Reading a minibinder's interface with a DinB family protein

The target, a bacterial DinB family protein: MNTADVAETLATLFRELVHGAPEDGAFVLNRGDHGILASLDRLSADEASLTHDGGASVAAHVEHVYYGLSLMNRWAAGENPFLDANWATAWQRGTVTDTEWAERRATLRDACMQWLGTIGVPRDVNRLEMNGIFGSVAHMAYHIGAMRQIDRRLKGPSAND

The starting design, a minibinder of 84 residues: HIKFDSDDERFDFLVEKAAEFTELLYNNNSEGSQDKVKEAIAEMSEDSAQDFLMLLSFLALAEDDPKIAPILQQLFHLTAEVDS

Predicted structure:
């Protein structure tokens, strides 16, 4: 595998997760899935704030995913965002107002678009950065799965149902 | 500063140190143990310490064990203090 093929593959997978699977091919989600961004638009702030069995709300999962992407985006832009990271806040904002929910979705979208543009550009990276880039795609898929278990309205098309 | 013959060697070193420091602080989270960790981090090059911060960030984001996650967060802050 060469660097250009790796970048294109990562961008393809990440794009599918955030914007949806095309009807003619899907690698992670089922065909016709609209991706997580459109799925989140189907939830009200009250629905995104619900918790079940002591678990995190959808809004909390969105904040957690955003926080990780924000660190990666700032790091890729030449900052050292890790010097002042506050891990306690990554999960705290699990209850949102209508305005906060709209802002959180928009902020997630912007972070996803920025990261997609970053990982899609071929470049040489060390092993640690490579693990971070591959890990960011896996992390998104993990939290999409977790959020979809919290609220069925986030589910995409069933492969067999 | 510690130098490496390859990126693979450097990567393995950073992963090993994350595990080593986590175990040390898990077993004994004293100021003395924290100082030993900071001394070891200070032997890293600036580039290695910055990559160590990145590694600890990934580990902390993924860690849901309430006994381990605070230690990874602590290691992150100790590394940031040395690297600043």
């Amino acid at each position: 595998m060469n660097t250009a093929d790796v970048a294109e593959t990562l961008a393809t997978l990440f794009r599918e997760l955030v914007h949806g699977a095309p009807e003619d091919g899907a690698f992670v989600l089922n065909r016709g899935d609209h991706g997580i961004l459109a799925s989140l638009d189907r939830l009200s702030a009250d629905e995104a704030s619900l918790t079940h069995d002591g678990g995190a709300s959808v809004a909390a999962h969105v904040e957690h995913v955003y926080y990780g992407l924000s660190l990666m985006n700032r790091w890729a832009a030449g900052e050292n965002p890790f010097l002042d990271a506050n891990w306690a806040t990554a999960w705290q904002r699990g209850t949102v107002t209508d305005t906060e929910w709209a802002e959180r979705r928009a902020t997630l979208r912007d972070a996803c678009m920025q990261w997609l543009g970053t990982i899609g550009v071929p470049r040489d990276v060390n092993r640690l950065e490579m693990n971070g880039i591959f890990g960011s795609v896996a992390h998104m898929a993990y939290h999409i799965g977790a959020m979809r278990q919290i609220d069925r309205r986030l589910k995409g098309p069933s492969a067999n149902d | 500063h510690i130098k490496f013959d390859s990126d693979d060697e450097r990567f393995d070193f950073l992963v090993e140190k994350a595990a080593e420091f986590t175990e040390l602080l898990y077993n004994n989270n004293s100021e003395g143990s924290q100082d030993k960790v900071k001394e070891a981090i200070a032997e890293m090059s600036e580039d290695s310490a910055q990559d160590f911060l990145m590694l600890l960030s990934f580990l902390a984001l993924a860690e849901d064990d309430p006994k381990i996650a605070p230690i990874l967060q602590q290691l992150f802050h100790l590394t940031a203090e040395v690297d600043s």

In the starting model, binder helix 3 lies across a largely hydrophobic surface that includes the target's Met72, Trp75, Phe82, Trp87 and Leu128. Helix 1 brings acidic side chains to the target's Arg127, and helix 4 rests against its Phe82, Ala85 and Trp87. All structures and binding outcomes here come from computation, and none has been measured. Each candidate is built on and compared with the best design so far, called the template.

If the binder carried L61Q and D83H, would its predicted binding get stronger?

Result: No, it would weaken. In the template, binder Leu61 sits against the target's His64, Gly68 and Trp87, while binder Asp83 only grazes the target. The candidate cannot be placed reliably, so its contacts cannot tell us which change is responsible.

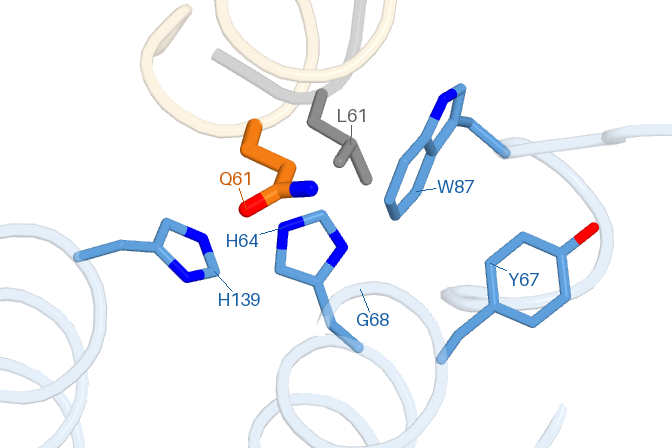
L61Q, with the old side chain in gray, the new one in orange, and target residues including His64, Trp87 and His139 in blue. The close-ups each come from a single predicted structure, whose polar contacts are dashed; only those that persist from model to model count as bonds in the text.

Is predicted binding diminished in the L53A variant?

Result: No; it is greatly enhanced. Binder Ala53 touches the target's Phe82, as the leucine does, but its neighbors rearrange. Binder Met54 trades the target's Met72 and Glu129 for Leu71 and Pro81, binder Phe58 reaches target Trp75, and binder Ser57 leaves target Phe82. The smaller side chain may let helix 3 settle more comfortably. L53A enters the template.

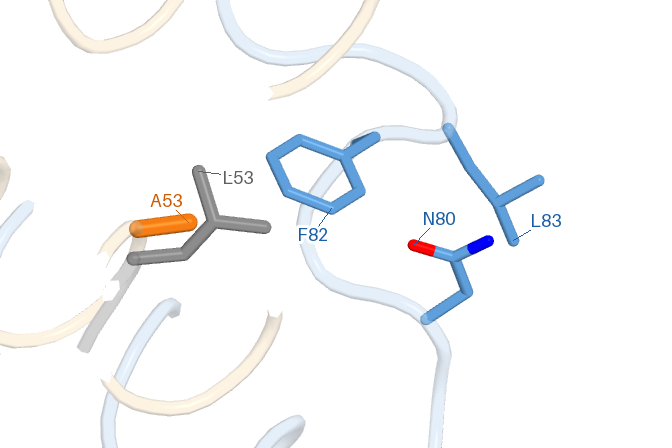
L53A beside the target's Asn80, Phe82 and Leu83.

Up, down, or flat: how do F11Q and D51V together affect modelled binding?

Result: Down, sharply. In the template, binder Phe11 covers the target's Arg127, Leu128 and Asn131, and binder Asp51 hydrogen bonds to target Asn126. No dependable arrangement emerges for the candidate. Giving up both an aromatic ring and a hydrogen-bonding group plausibly loosens this end of the interface.

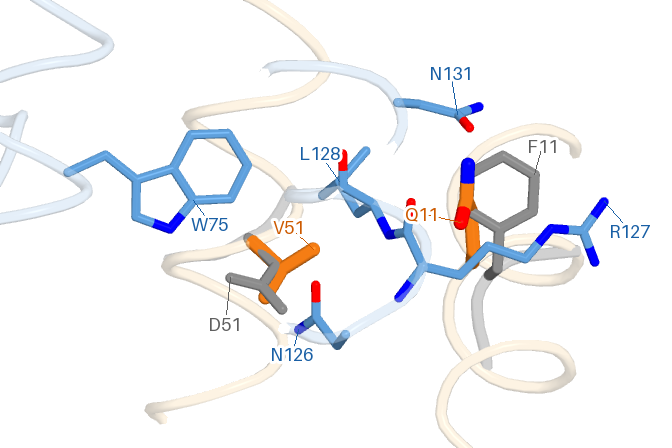
F11Q and D51V laid onto the template's pose, near the target's Asn126, Arg127 and Leu128.

Would D8E with R10T be a gain or a loss for predicted binding?

Result: A large loss. Binder Asp8 forms a salt bridge with target Arg127 in the template, and binder Arg10 skims target Asn126. Glutamate keeps the charge but is longer, which might disturb the bridge. The candidate's position is uncertain, however, and the loss of the arginine could matter too.

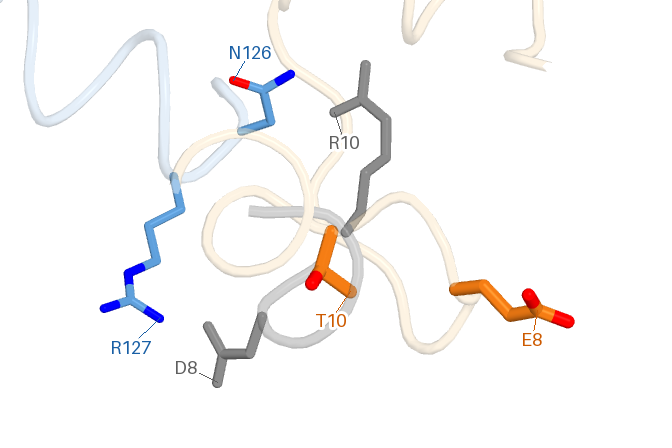
D8E and R10T laid onto the template's pose, by the target's Asn126 and Arg127.

If the binder carried F58D, would it be expected to bind more strongly?

Result: No, much more weakly. Binder Phe58 nestles against the target's Met72 and Trp75, whereas the candidate finds no convincing fit. The likely reason is that aspartate removes a broad nonpolar face and puts a charge where burial is costly.

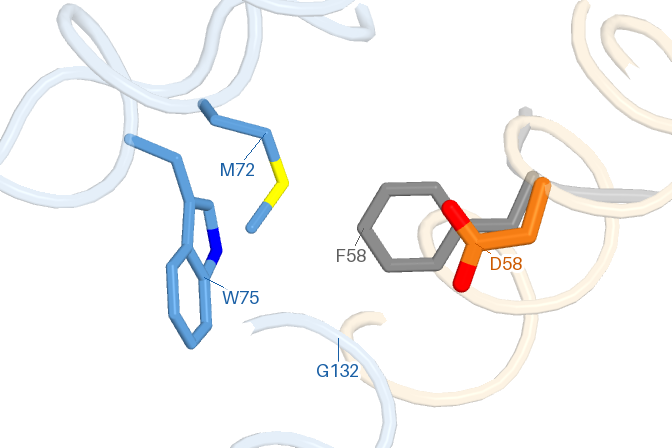
F58D among the target's Met72, Trp75 and Gly132.

Is computed binding diminished in the candidate with Q73N and H77V?

Result: Yes, greatly. Binder Asn73 keeps the glutamine's contact with target Trp87, but Val77 loses the histidine's light touch on the target's Ala85 and Trp87. Binder Phe76 also parts from target Ala85. These modest differences do not readily explain so large a drop.

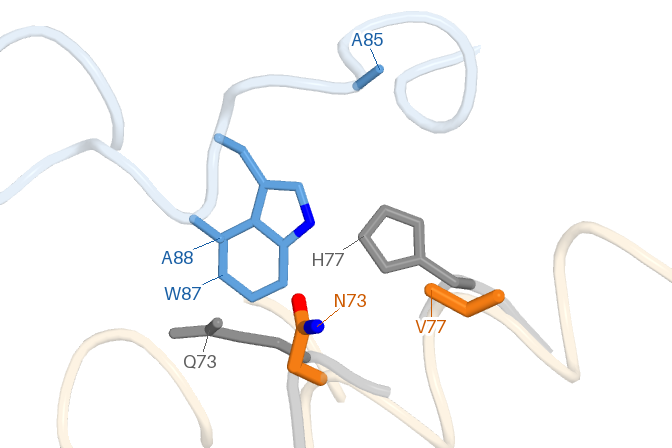
Q73N and H77V near the target's Ala85, Trp87 and Ala88.

Does predicted binding go up, go down, or stay flat with F11R and L61M?

Result: Down, by a wide margin. Binder Phe11 lies against target Arg127 in the template, so an arginine there may be repelled. Methionine meanwhile replaces a leucine that meets the target's His64, Tyr67 and Trp87. The model cannot place this candidate with confidence, and either change could contribute.

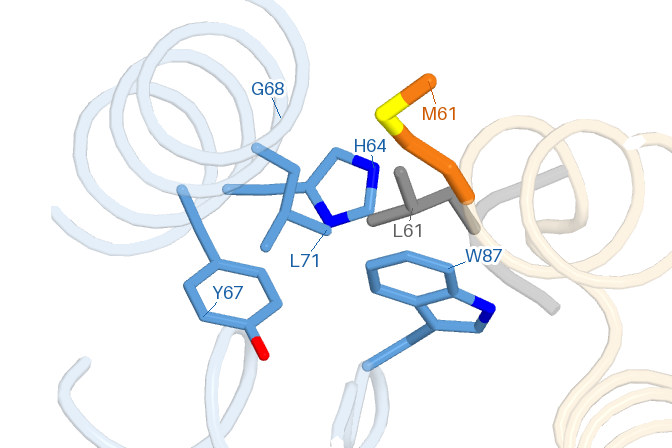
L61M beside the target's His64, Tyr67 and Trp87.

Would H77D with D83L be a gain or a loss for modelled binding?

Result: A loss. Binder Leu83 touches target Phe82, as the aspartate does, while binder Asp77 lacks even the histidine's faint contacts. On helix 3, Met54 and Phe58 gain the target's Leu128 but lose its Leu71 and Trp75, respectively. This exchange points to no single cause.

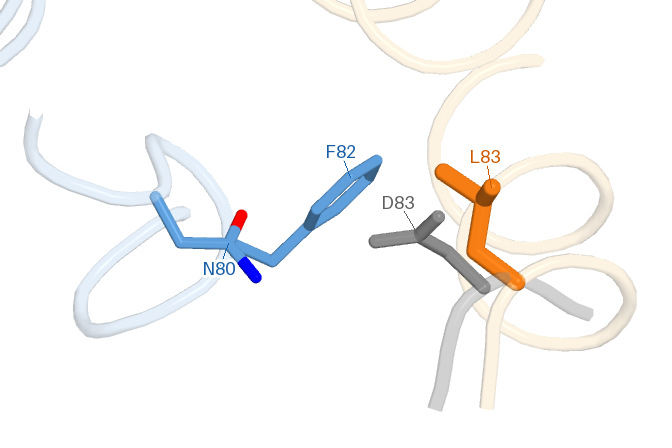
D83L next to the target's Asn80 and Phe82.

If the binder carried F76I and D83L, would its predicted binding get stronger?

Result: Yes, much stronger. In the template, binder Phe76 spans the target's Phe82, Ala85 and Trp87, and binder Asp83 meets target Phe82. Now the binder shifts, and its Ile76, Leu83 and Ala53 all gather around the target's own Leu83. Enclosing that hydrophobic side chain may outweigh bringing binder Asp51 near the like charge of target Glu129. Both changes join L53A in the template.

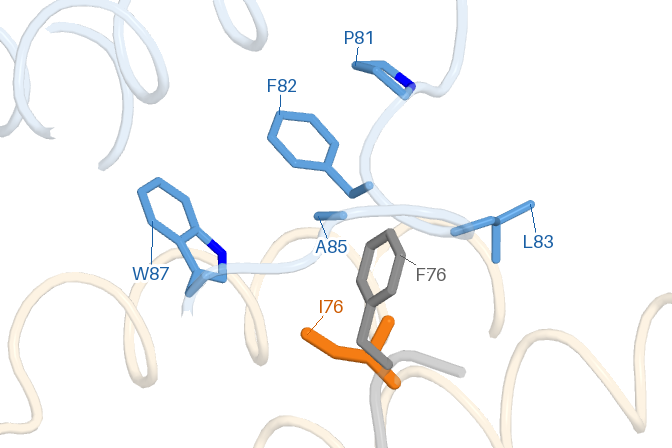
F76I with the target's Phe82, Leu83, Ala85 and Trp87.

Is expected binding diminished in the candidate with L55F and I76V?

Result: Yes, severely. In the template, binder Leu55 meets target Leu128 and binder Ile76 meets target Leu83. Phenylalanine may crowd the first contact and valine may fall short of the second, but the candidate yields no trustworthy pose in which to check.

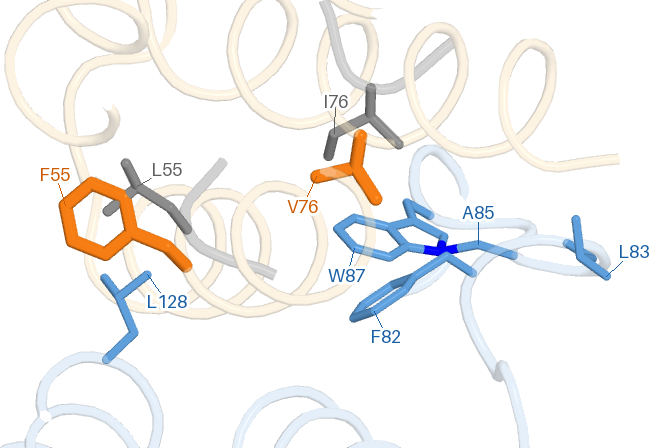
I76V and L55F with target residues including Leu83 and Leu128.

Up, down, or flat: how do Q73Y and A80M affect computed binding?

Result: Down, steeply. Binder Gln73 hydrogen bonds to the backbone of the target's Ala85 and Trp87, whereas Tyr73 makes no lasting contact. Binder Met80 keeps the alanine's contact with target Leu83, but binder Ala53 and Ala60 pull away from the target's Leu83 and Trp87, respectively. Lost hydrogen bonds and added bulk are both plausible causes.

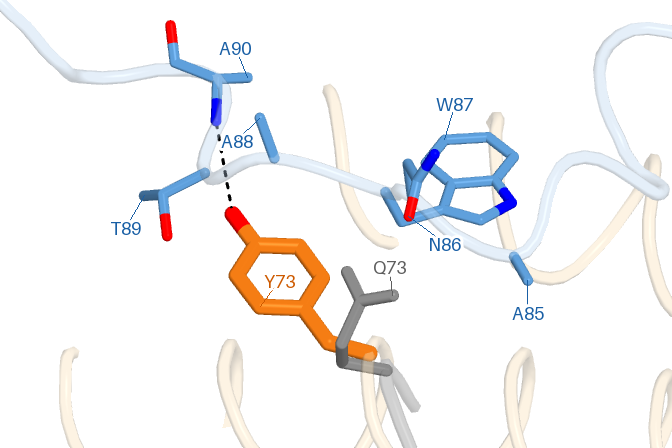
Q73Y beside the target's Ala85, Asn86 and Trp87.

Would Q50E with L61Q be a gain or a loss for predicted binding?

Result: A gain. Binder position 50 only brushes target Asn80 in either form. Binder Gln61 keeps the leucine's packing against the target's Trp87 and His139, and adds a hydrogen bond to that histidine and a backbone hydrogen bond with target His64. Binder Ser57 gains a backbone hydrogen bond with target Trp87. L61Q also appears in the weaker candidate with D83H, so its effect may depend on the shifted pose or the accompanying change. Q50E and L61Q are both carried forward.

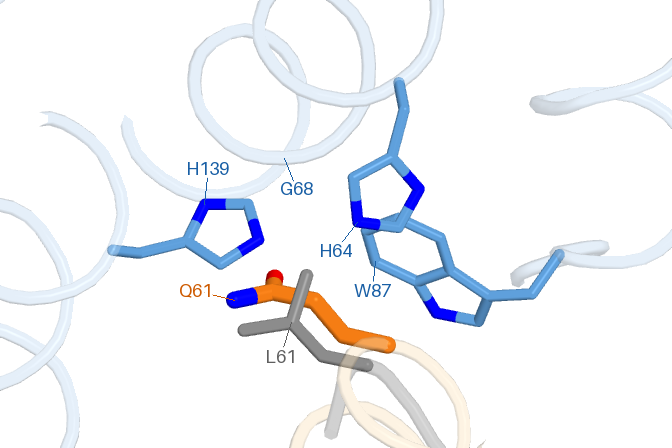
L61Q among the target's His64, Gly68, Trp87 and His139.

If the template carried F11Q alone, would its modelled binding get stronger?

Result: No, it would weaken instead. Binder Gln11 still touches target Arg127, but replaces the ring's packing against target Leu128 with a hydrogen bond to that residue's backbone. Binder Asp12 also loses its salt bridge to target Arg127. The new hydrogen bond apparently does not repay these losses.

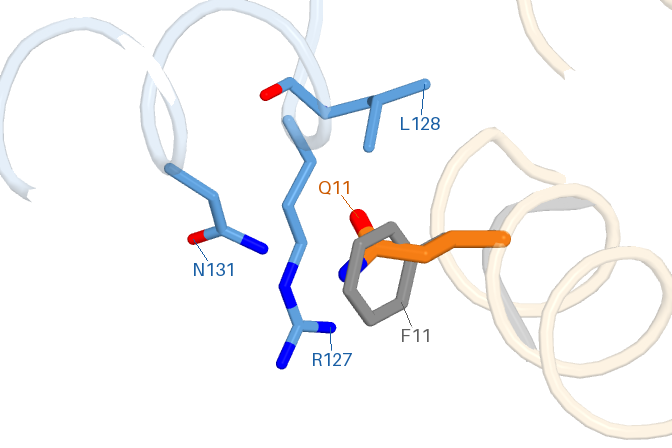
F11Q against the target's Arg127, Leu128 and Asn131.

Is predicted binding diminished in the candidate with R10H and L55F?

Result: Yes, greatly. Binder Phe55 keeps the leucine's contact with target Leu128, but binder His10 loses the arginine's slight reach to target Asn126, and the salt bridge from binder Asp12 to target Arg127 breaks. Both candidates with L55F fare badly, which suggests the ring is too bulky, though neither isolates it.

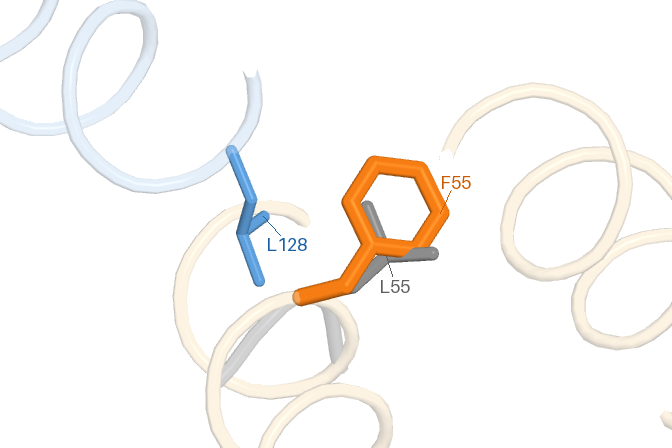
L55F next to the target's Leu128.

Up, down, or flat: how does the binder change L83A affect expected binding?

Result: Flat. Binder Ala83 touches target Leu83 just as the leucine does, and binder Glu50 settles against target Asn80. A large side chain seems unnecessary this near the end of the binder. The template keeps its leucine.

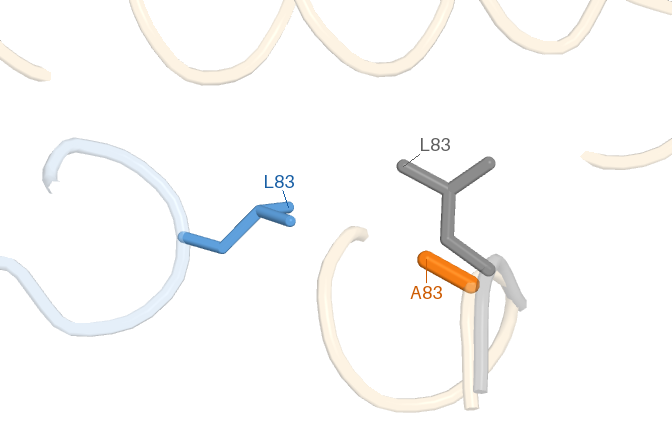
The binder's L83A beside the target's Leu83.

The best design overall carries Q50E, L53A, L61Q, F76I and D83L. Its interface is confidently modelled, and it is predicted to bind far better than the start.

Its sequence: HIKFDSDDERFDFLVEKAAEFTELLYNNNSEGSQDKVKEAIAEMSEDSAEDFAMLLSFLAQAEDDPKIAPILQQLIHLTAEVLS

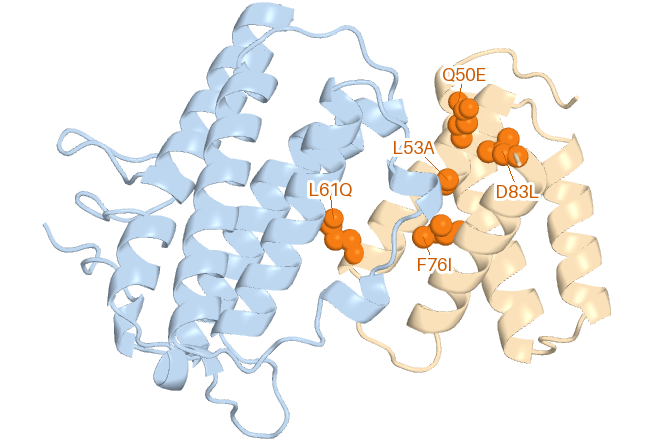
The whole final complex, with the target in pale blue, the binder in pale orange, and side chains that differ from the start as orange spheres.

Against this target, the predictions favor a hydrophobic center on binder helix 3, where Met54, Leu55 and Phe58 together cover the target's Met72, Trp75, Phe82 and Leu128, with a small alanine at binder position 53. On helix 1 they favor the aromatic Phe11 against the target's Arg127 and Leu128, flanked by the binder's acidic Asp8 and Asp12, which pair with that arginine. On helix 4, nonpolar side chains at positions 76, 80 and 83 surround target Leu83, and alanine serves about as well as leucine at the last of these. Around this center, the best model uses hydrogen bonds from binder Asp51 to target Asn126, from binder Gln61 to target His139, and from binder Gln73 to the target's backbone.

The clearest things to avoid in the binder are aspartate at 58, glutamine at 11 and the bulk of leucine at 53. The predictions also lean against aromatic rings at 55 and 73, though that evidence comes only from paired changes.